The target is a putative mRNA interferase YoeB from Bacteroidota, possibly one domain of the full protein: MGKYSVELVGTSKEDLQKIHKSGNKAIIKKIEALFLELSEHPQTGTGKPERLKNLPDMWSRRLDKKNRLLYTISEDLVVVYVVSLQGHYDDK

The starting binder is a nanobody (VHH): QVQLQESGGGSVQPGGSLTLSCAASGYTDGIIQTGWFRQAPGKENEGVAAIFSGSRVTTYADSVKGRFTISRDNAKDTVYLRMNSLKPEDTAIYYCASSYSFSYRPEYFDYWGQGTQVTVSS

Here is the predicted structure of the unmutated complex.
């Protein structure tokens, strides 16, 4: 059971900075809780983890009604790459 | 651009206590994790303790659990490491580091202080 590093890539760093500046403490705490889960068991946990239909290596966790945390998993490097914190991919 | 400044290092006898401080300045929005690493002569950099910015959930290396306490004063953008029951093996340069990422590995931390020496000897 390796410990995954959770690295922000893509737009996620800027997304996190915007969320932090907005003062939304509840979302920040949710993100931190999800980062802990991703570091231990990236395919299970809260926020309805699921693979995206049209992006087969991409995973999703719900942050709130409008926002998702999108990520990929590298088993070789033992890293979870968080790509976006404001993406919306459940819209069909 | 974040700048980190450690303080509080020094020399103590075994069993003594020290408190390190890490003051952050610059654009700190989005920093999720702040922690302490240490490097003893001839050894690799190792994680000591870390704290989340929002939830203040803490993590510790097994070698320091029960002896060290990390805490955060959000109003000052300052993180503290209270070190009790110090042993000679705690002798090292202690570095404050912060990150937009969550990791125990030093290569995933984005900003680093210059370090402060802690020496535990008779």
């Amino acid at each position: 059971m390796g410990k995954y590093s959770v690295e922000l890539v893509g737009t996620s760093k800027e997304d996190l900075q915007k969320i932090h500046k907005s003062g939304n403490k509840a979302i920040i705490k949710k993100i931190e809780a999800l980062f802990l889960e991703l570091s231990e068991h990236p395919q299970t946990g809260t926020g309805k983890p699921e693979r995206l239909k049209n992006l087969p290596d991409m995973w999703s966790r719900r942050l709130d009604k409008k926002n998702r945390l999108l990520y990929t998993i590298s088993e070789d490097l033992v890293v979870v790459y968080v790509v976006s914190l404001q993406g919306h991919y459940d819209d069909k | 651009q974040v700048q980190l400044q450690e303080s509080g290092g020094g020399s103590v006898q075994p069993g003594g206590s020290l408190t390190l401080s890490c003051a952050a300045s610059g654009y700190t929005d989005g920093i999720i994790q702040t922690g302490w690493f240490r490097q003893a002569p001839g050894k690799e950099n190792e994680g000591v303790a870390a704290i989340f910015s929002g939830s203040r959930v803490t993590t510790y290396a097994d070698s320091v659990k029960g002896r060290f306490t990390i805490s955060r004063d959000n109003a000052k953008d300052t993180v503290y490491l209270r070190m009790n029951s110090l042993k000679p093996e705690d002798t090292a340069i202690y570095y404050c580091a912060s990150s937009y990422s969550f990791s125990y590995r030093p290569e995933y931390f984005d900003y680093w202080g210059q370090g402060t020496q802690v020496t535990v000897s008779s």

The site spans a helical face of the target, including K13, L16, Q17, H20, E32, F35, L36 and S39, and a neighbouring strand from S5 to L8. The binder's CDR1 lies against the helices, CDR2 meets target E32, and CDR3 runs along the strand. Numbering is sequential along each chain, with no antibody scheme applied.

All structures and binding changes are computed, not measured, and reflect how a structure prediction model rates each variant's interface. Each mutant is made from the baseline, the best design so far, and compared with it.

## F102Y and R105K

In CDR3, F102 rests against target V6, F35, L36 and S39 and pairs its backbone with V6. R105 hydrogen-bonds to the target backbone at L77 and V78. The mutant scores above the starting design and becomes the baseline.

Y102 keeps the phenylalanine's contacts, while K105 gives up the arginine's bonds and only grazes target S5. Those bonds appear dispensable, but the contacts do not explain the gain.

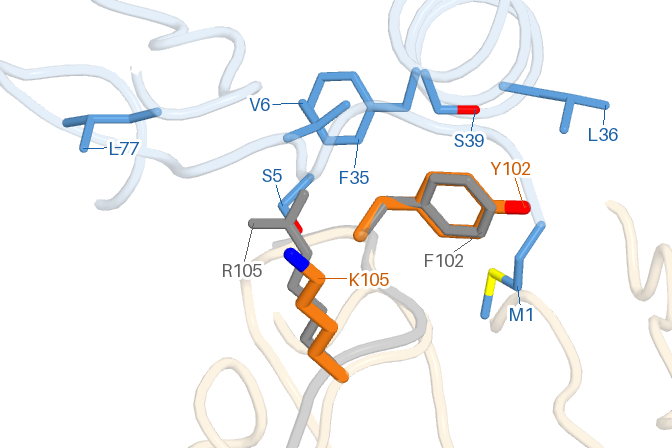
F102Y and R105K near target S5, V6, F35, L36 and L77, with old side chains gray, new ones orange and target residues blue. Each close-up shows one of several predicted models, with close polar atoms joined by dashes; some don't hold up in repeat predictions, and the text doesn't count them.

## D29Y

D29, in CDR1, lies against target H20. Predicted affinity is higher with tyrosine, and the mutation is carried forward.

Y29 still meets H20 and also reaches target K21. A ring can cover histidine and the hydrocarbon stem of lysine better than a short carboxylate, which probably accounts for the improvement.

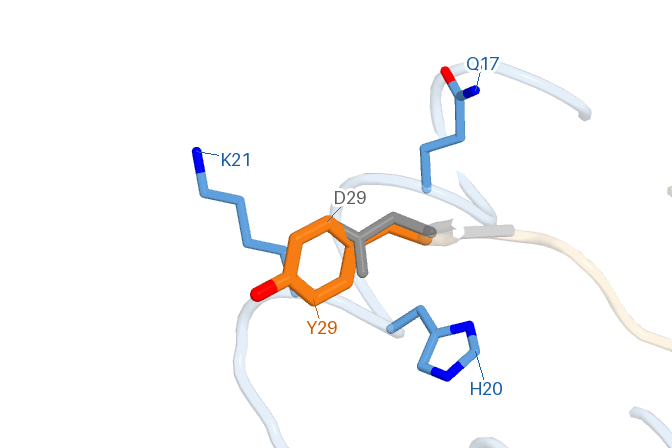
D29Y with target Q17, H20 and K21.

## Q33L, F52L and Y104L

Q33 in CDR1 has no stable target contact, F52 in CDR2 leans on target E32, and Y104 in CDR3 skims target G2. The triple mutant is superior by the score and takes over as the baseline.

L52 stays against E32, although binder S53 loses a backbone hydrogen bond to it. L104, T59 and Y102 of the binder now pack against target M1, and L33 brushes it. Enclosing this nonpolar side chain may be the benefit, though no one leucine can be credited.

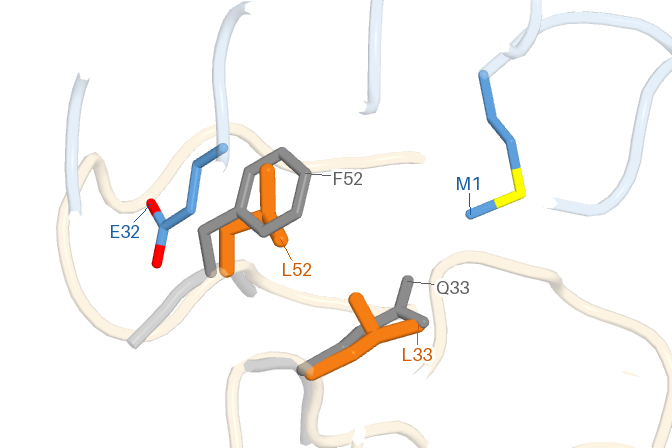
F52L and Q33L with target M1 and E32.

## G54Y and Y100W

G54 in CDR2 makes a backbone hydrogen bond to target E32, and Y100 in CDR3 lies across target K13 and Q17. The mutant scores far below the baseline.

Y54 keeps the backbone bond, hydrogen-bonds to target H20 and reaches K25, I28 and K29, while W100 adds target L8. However, binder S101 shifts its hydrogen bond from target L8 to V6, and Y102 no longer packs on M1 or V6. The added bulk may unseat CDR3, at a cost the new contacts do not repay.

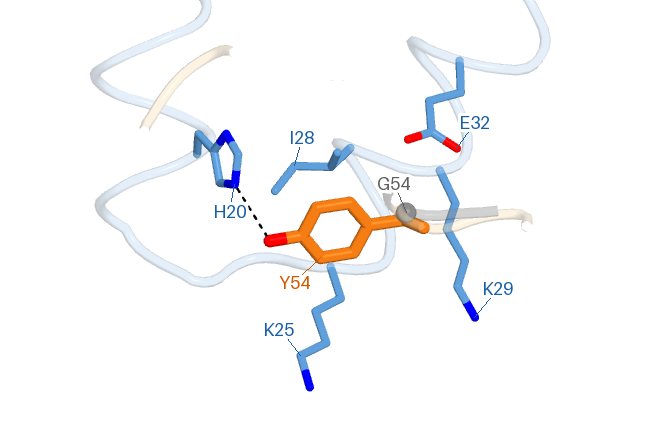
G54Y with target H20, K25, I28, K29 and E32.

## Y102S

The Y102 ring sits among target M1, V6, F35, L36 and S39. Serine here is predicted to be very harmful.

The model cannot place this mutant on the target with confidence. Serine could in principle still pair its backbone with V6, so the likely cause is losing the ring that fills this largely hydrophobic patch.

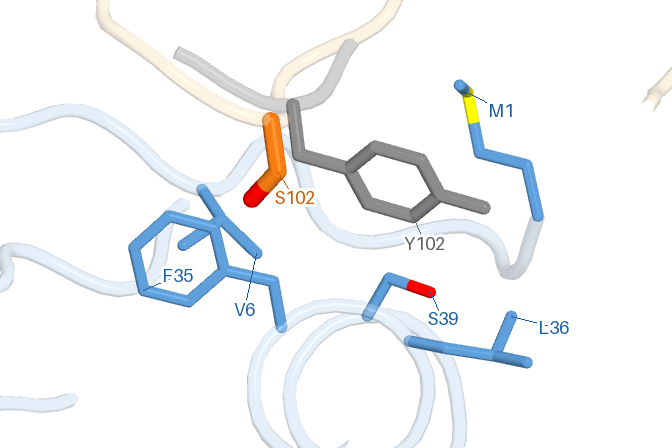
Y102S laid onto the baseline pose, with target M1, V6, F35, L36 and S39.

## Y29Q and L52H

Y29 covers target H20 and K21, and L52 touches target E32. Together these mutations are expected to hurt badly.

No reliable pose emerges. Both make a packing side chain more polar, which could weaken the hold of CDR1, CDR2 or both.

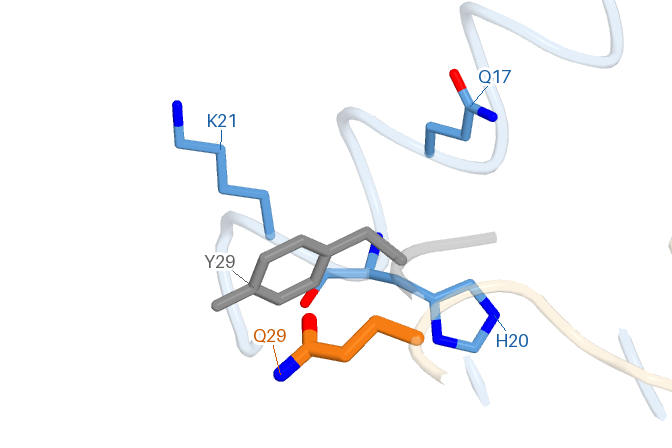
Y29Q with target Q17, H20 and K21.

## Y102F and Y108R

Y102 occupies the patch around target F35, while Y108, later in CDR3, rests on target S5 and E7. Predicted affinity is much lower for this pair.

F102 reproduces the tyrosine's contacts. R108 forms a salt bridge with E7 but leaves S5. An exposed salt bridge often gains little over contact with water, yet the missing hydroxyl at 102 could also be responsible, and the two effects are not separated.

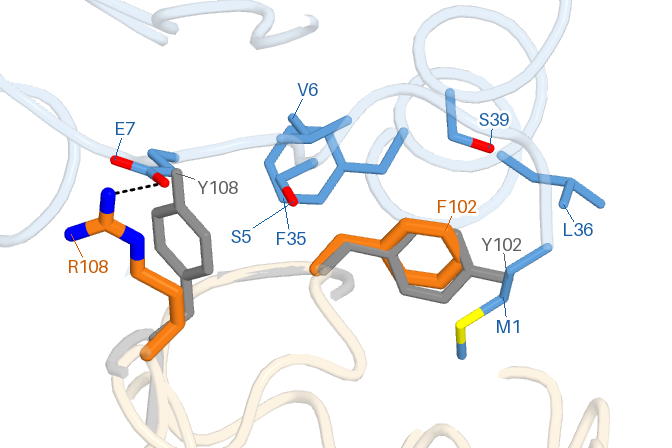
Y102F and Y108R with target S5, V6, E7, F35 and L36.

## Y108F

This mutation removes only the hydroxyl from the ring lying on target S5 and E7. The mutant scores about level with the baseline, which keeps Y108.

F108 holds those contacts and adds target V79. The hydroxyl seems to contribute little, and the extra contact brings no clear benefit.

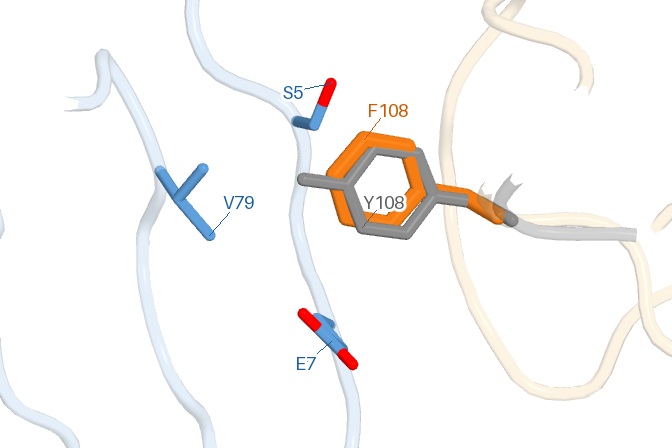
Y108F with target S5, E7 and V79.

## L33A and L52M

L33 has only a glancing contact with target M1, and L52 sits against target E32. The double mutant is far inferior by the score.

A33 has no lasting target contact, M52 still meets E32, and binder Y102 loses its packing on target V6. The leucines may support the shape of the loops around Y102, though either mutation could be the cause.

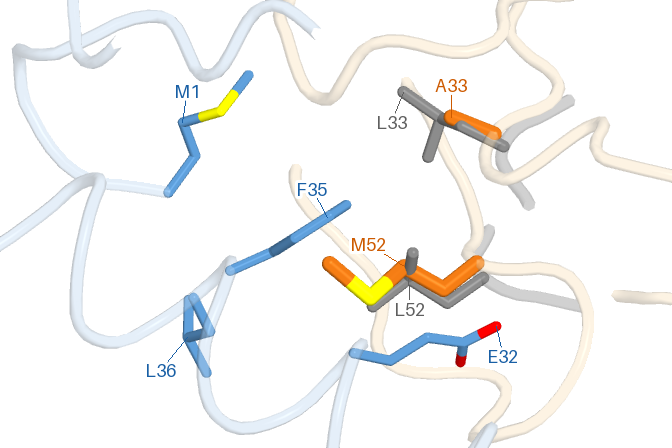
L52M and L33A with target M1, E32, F35 and L36.

## G30D and Y102D

G30 in CDR1 hydrogen-bonds through its backbone to target H20, and Y102 fills the patch beside target V6 and F35. Aspartate at both positions is predicted to be strongly harmful.

The model finds no trustworthy arrangement of the complex. D102 removes the ring and would put a charge against nonpolar residues, which could be enough alone given Y102S. The effect of D30 cannot be read separately.

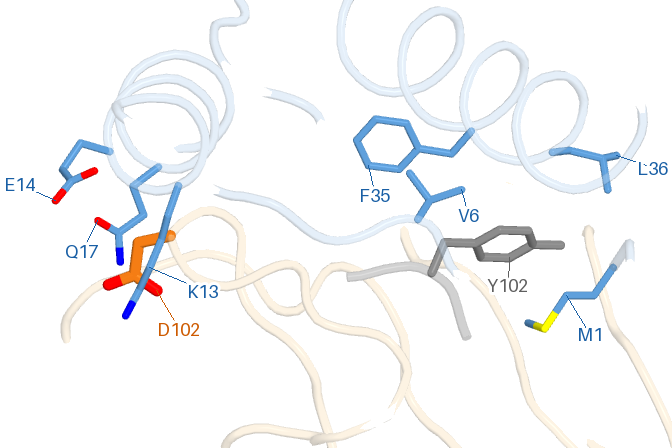
Y102D laid onto the baseline pose, with target M1, V6, F35 and L36.

## Y29L, L52V and Y102F

Y29 contacts target H20 and K21, L52 contacts target E32, and Y102 contacts the patch around target F35. The mutant scores well below the baseline.

Each replacement keeps its predecessor's partners, but the binder's other residues shift. G30 loses its bond to target H20, S55 loses its side-chain bond to E32, and I32 trades target L16 for E32. Smaller side chains may let CDR1 and CDR2 slip. Y102F also appears in the poorly scoring pair with Y108R, which raises suspicion without isolating it.

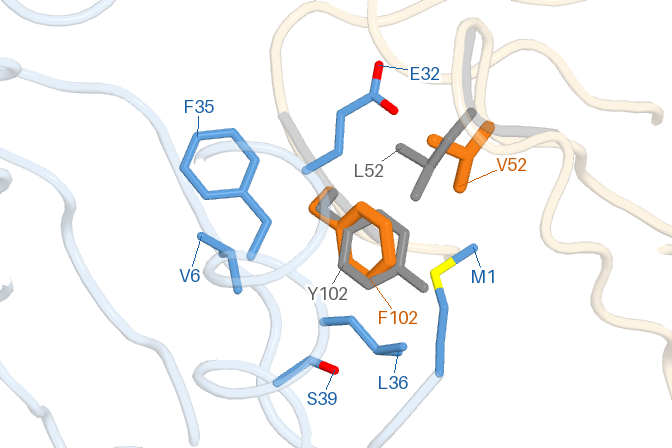
Y102F and L52V with target V6, E32, F35, L36 and S39.

## I32A, R56I and S101G

I32 in CDR1 packs against target L16 and F35, R56 in CDR2 grazes target E32, and S101 in CDR3 hydrogen-bonds to the backbone of target L8. Predicted affinity falls sharply.

The pose becomes too uncertain to interpret. Alanine shortens a hydrophobic anchor and glycine removes a hydroxyl while loosening the loop, so there are several plausible causes.

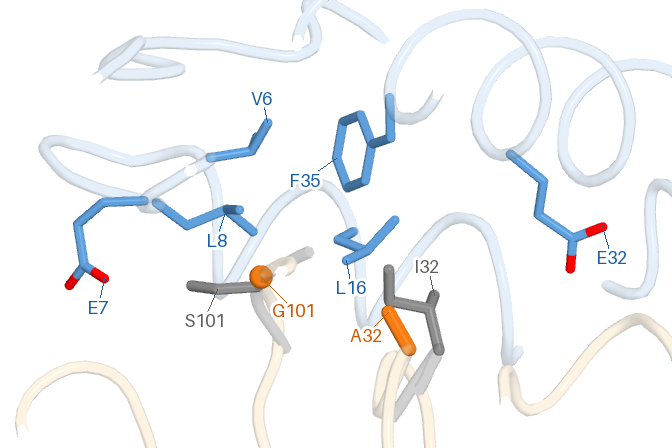
S101G and I32A with target L8, L16, E32 and F35.

## T28S and S101F

T28 in CDR1 makes slight contact with target H20, and S101 bonds to the backbone of target L8. This combination is expected to hurt considerably.

S28 has no persistent contact. F101 lies on target E7 and L8 but cannot make the serine's bond, and binder Y100 loses target Q17. A bulky ring probably suits the strand edge less well than a small hydroxyl, although T28S may contribute.

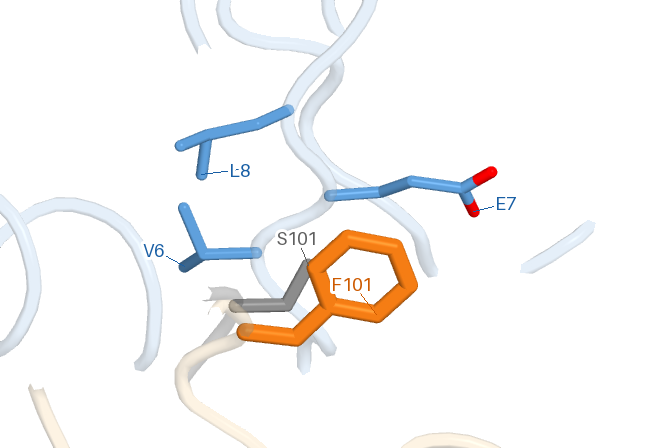
S101F with target V6, E7 and L8.

## Y27R, Y29F and G30N

In CDR1, Y27 skims target Q17 and K21, Y29 covers H20 and K21, and G30 bonds to H20. By the score, the mutant is markedly inferior.

The model settles on no dependable pose. Arginine brings positive charge near target K21, and replacing glycine may restrict the loop's backbone, but neither explanation is tested alone.

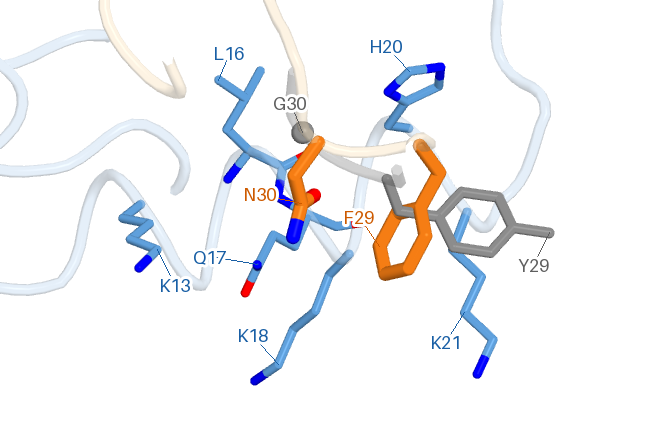
Y29F and G30N laid onto the baseline pose, with target Q17, H20 and K21.

## I31M, S101K and K105M

I31 in CDR1 and K105 in CDR3 lightly touch target H20 and S5 respectively, while S101 bonds to the backbone of target L8. Predicted affinity is far lower than the baseline's.

M31 remains marginal and M105 has no regular contact. K101 lies against target E7, without a salt bridge or the bond to L8. Binder Y27 and Y29 gain target Q17 and I32 gains L8, but Y100 loses Q17 and T59 loses M1. The resemblance to the S101F mutant points to the loss of serine, without proving it.

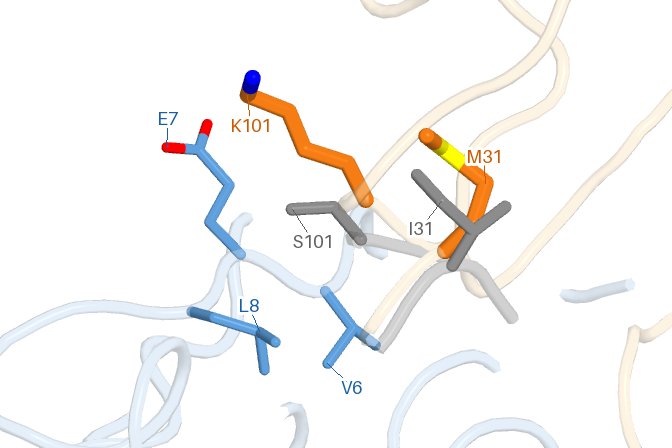
S101K and I31M with target V6, E7 and L8.

## Y108L

Y108 lies over target S5 and E7. Leucine is predicted to be harmless, with no clear gain, so the baseline stands.

L108 keeps E7 and lets go of S5. Taken with Y108F, this suggests that neither the ring nor the S5 contact is essential here.

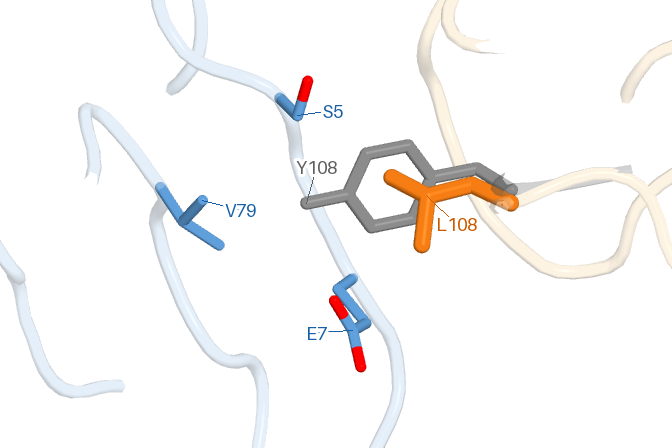
Y108L with target S5, E7 and V79.

## The resulting design

The best design carries D29Y, Q33L, F52L, F102Y, Y104L and R105K. It scores far above the start, and its predicted interface is confident.

Its sequence is: QVQLQESGGGSVQPGGSLTLSCAASGYTYGIILTGWFRQAPGKENEGVAAILSGSRVTTYADSVKGRFTISRDNAKDTVYLRMNSLKPEDTAIYYCASSYSYSLKPEYFDYWGQGTQVTVSS

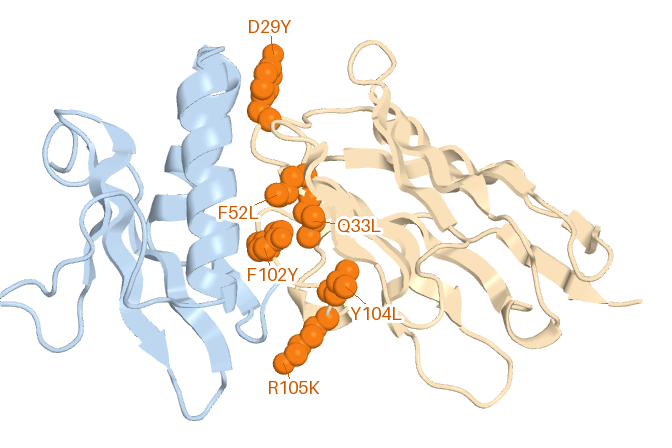
The final complex, with the target pale blue, the binder pale orange and side chains that differ from the start as orange spheres.

## What the target wants

The predictions favor an aromatic residue at binder position 102, filling the patch formed by target M1, V6, F35, L36 and S39 and pairing its backbone with V6. Tyrosine is the best-supported choice. On either side, S101 and S103 supply small hydroxyls that bond to the target's L8 backbone and S5.

On the helices, the favored binder has tyrosine at 29 over target H20 and K21, G30 bonding to H20, I32 against L16 and F35, and Y100 across K13 and Q17. Binder L52, G54 and S55 hold target E32, while T59 and L104 enclose M1, with L33 nearby. Binder position 108 accepts tyrosine, phenylalanine or leucine about equally.

The clearest thing to avoid is a small polar residue at 102. Mutants that replace G30, L52 or S101, add bulk at 54 and 100, or put arginine at 108 also score poorly, though always with more than one mutation present. Extra contacts or a new salt bridge do not by themselves raise predicted affinity, so check that the existing packing and hydrogen bonds survive.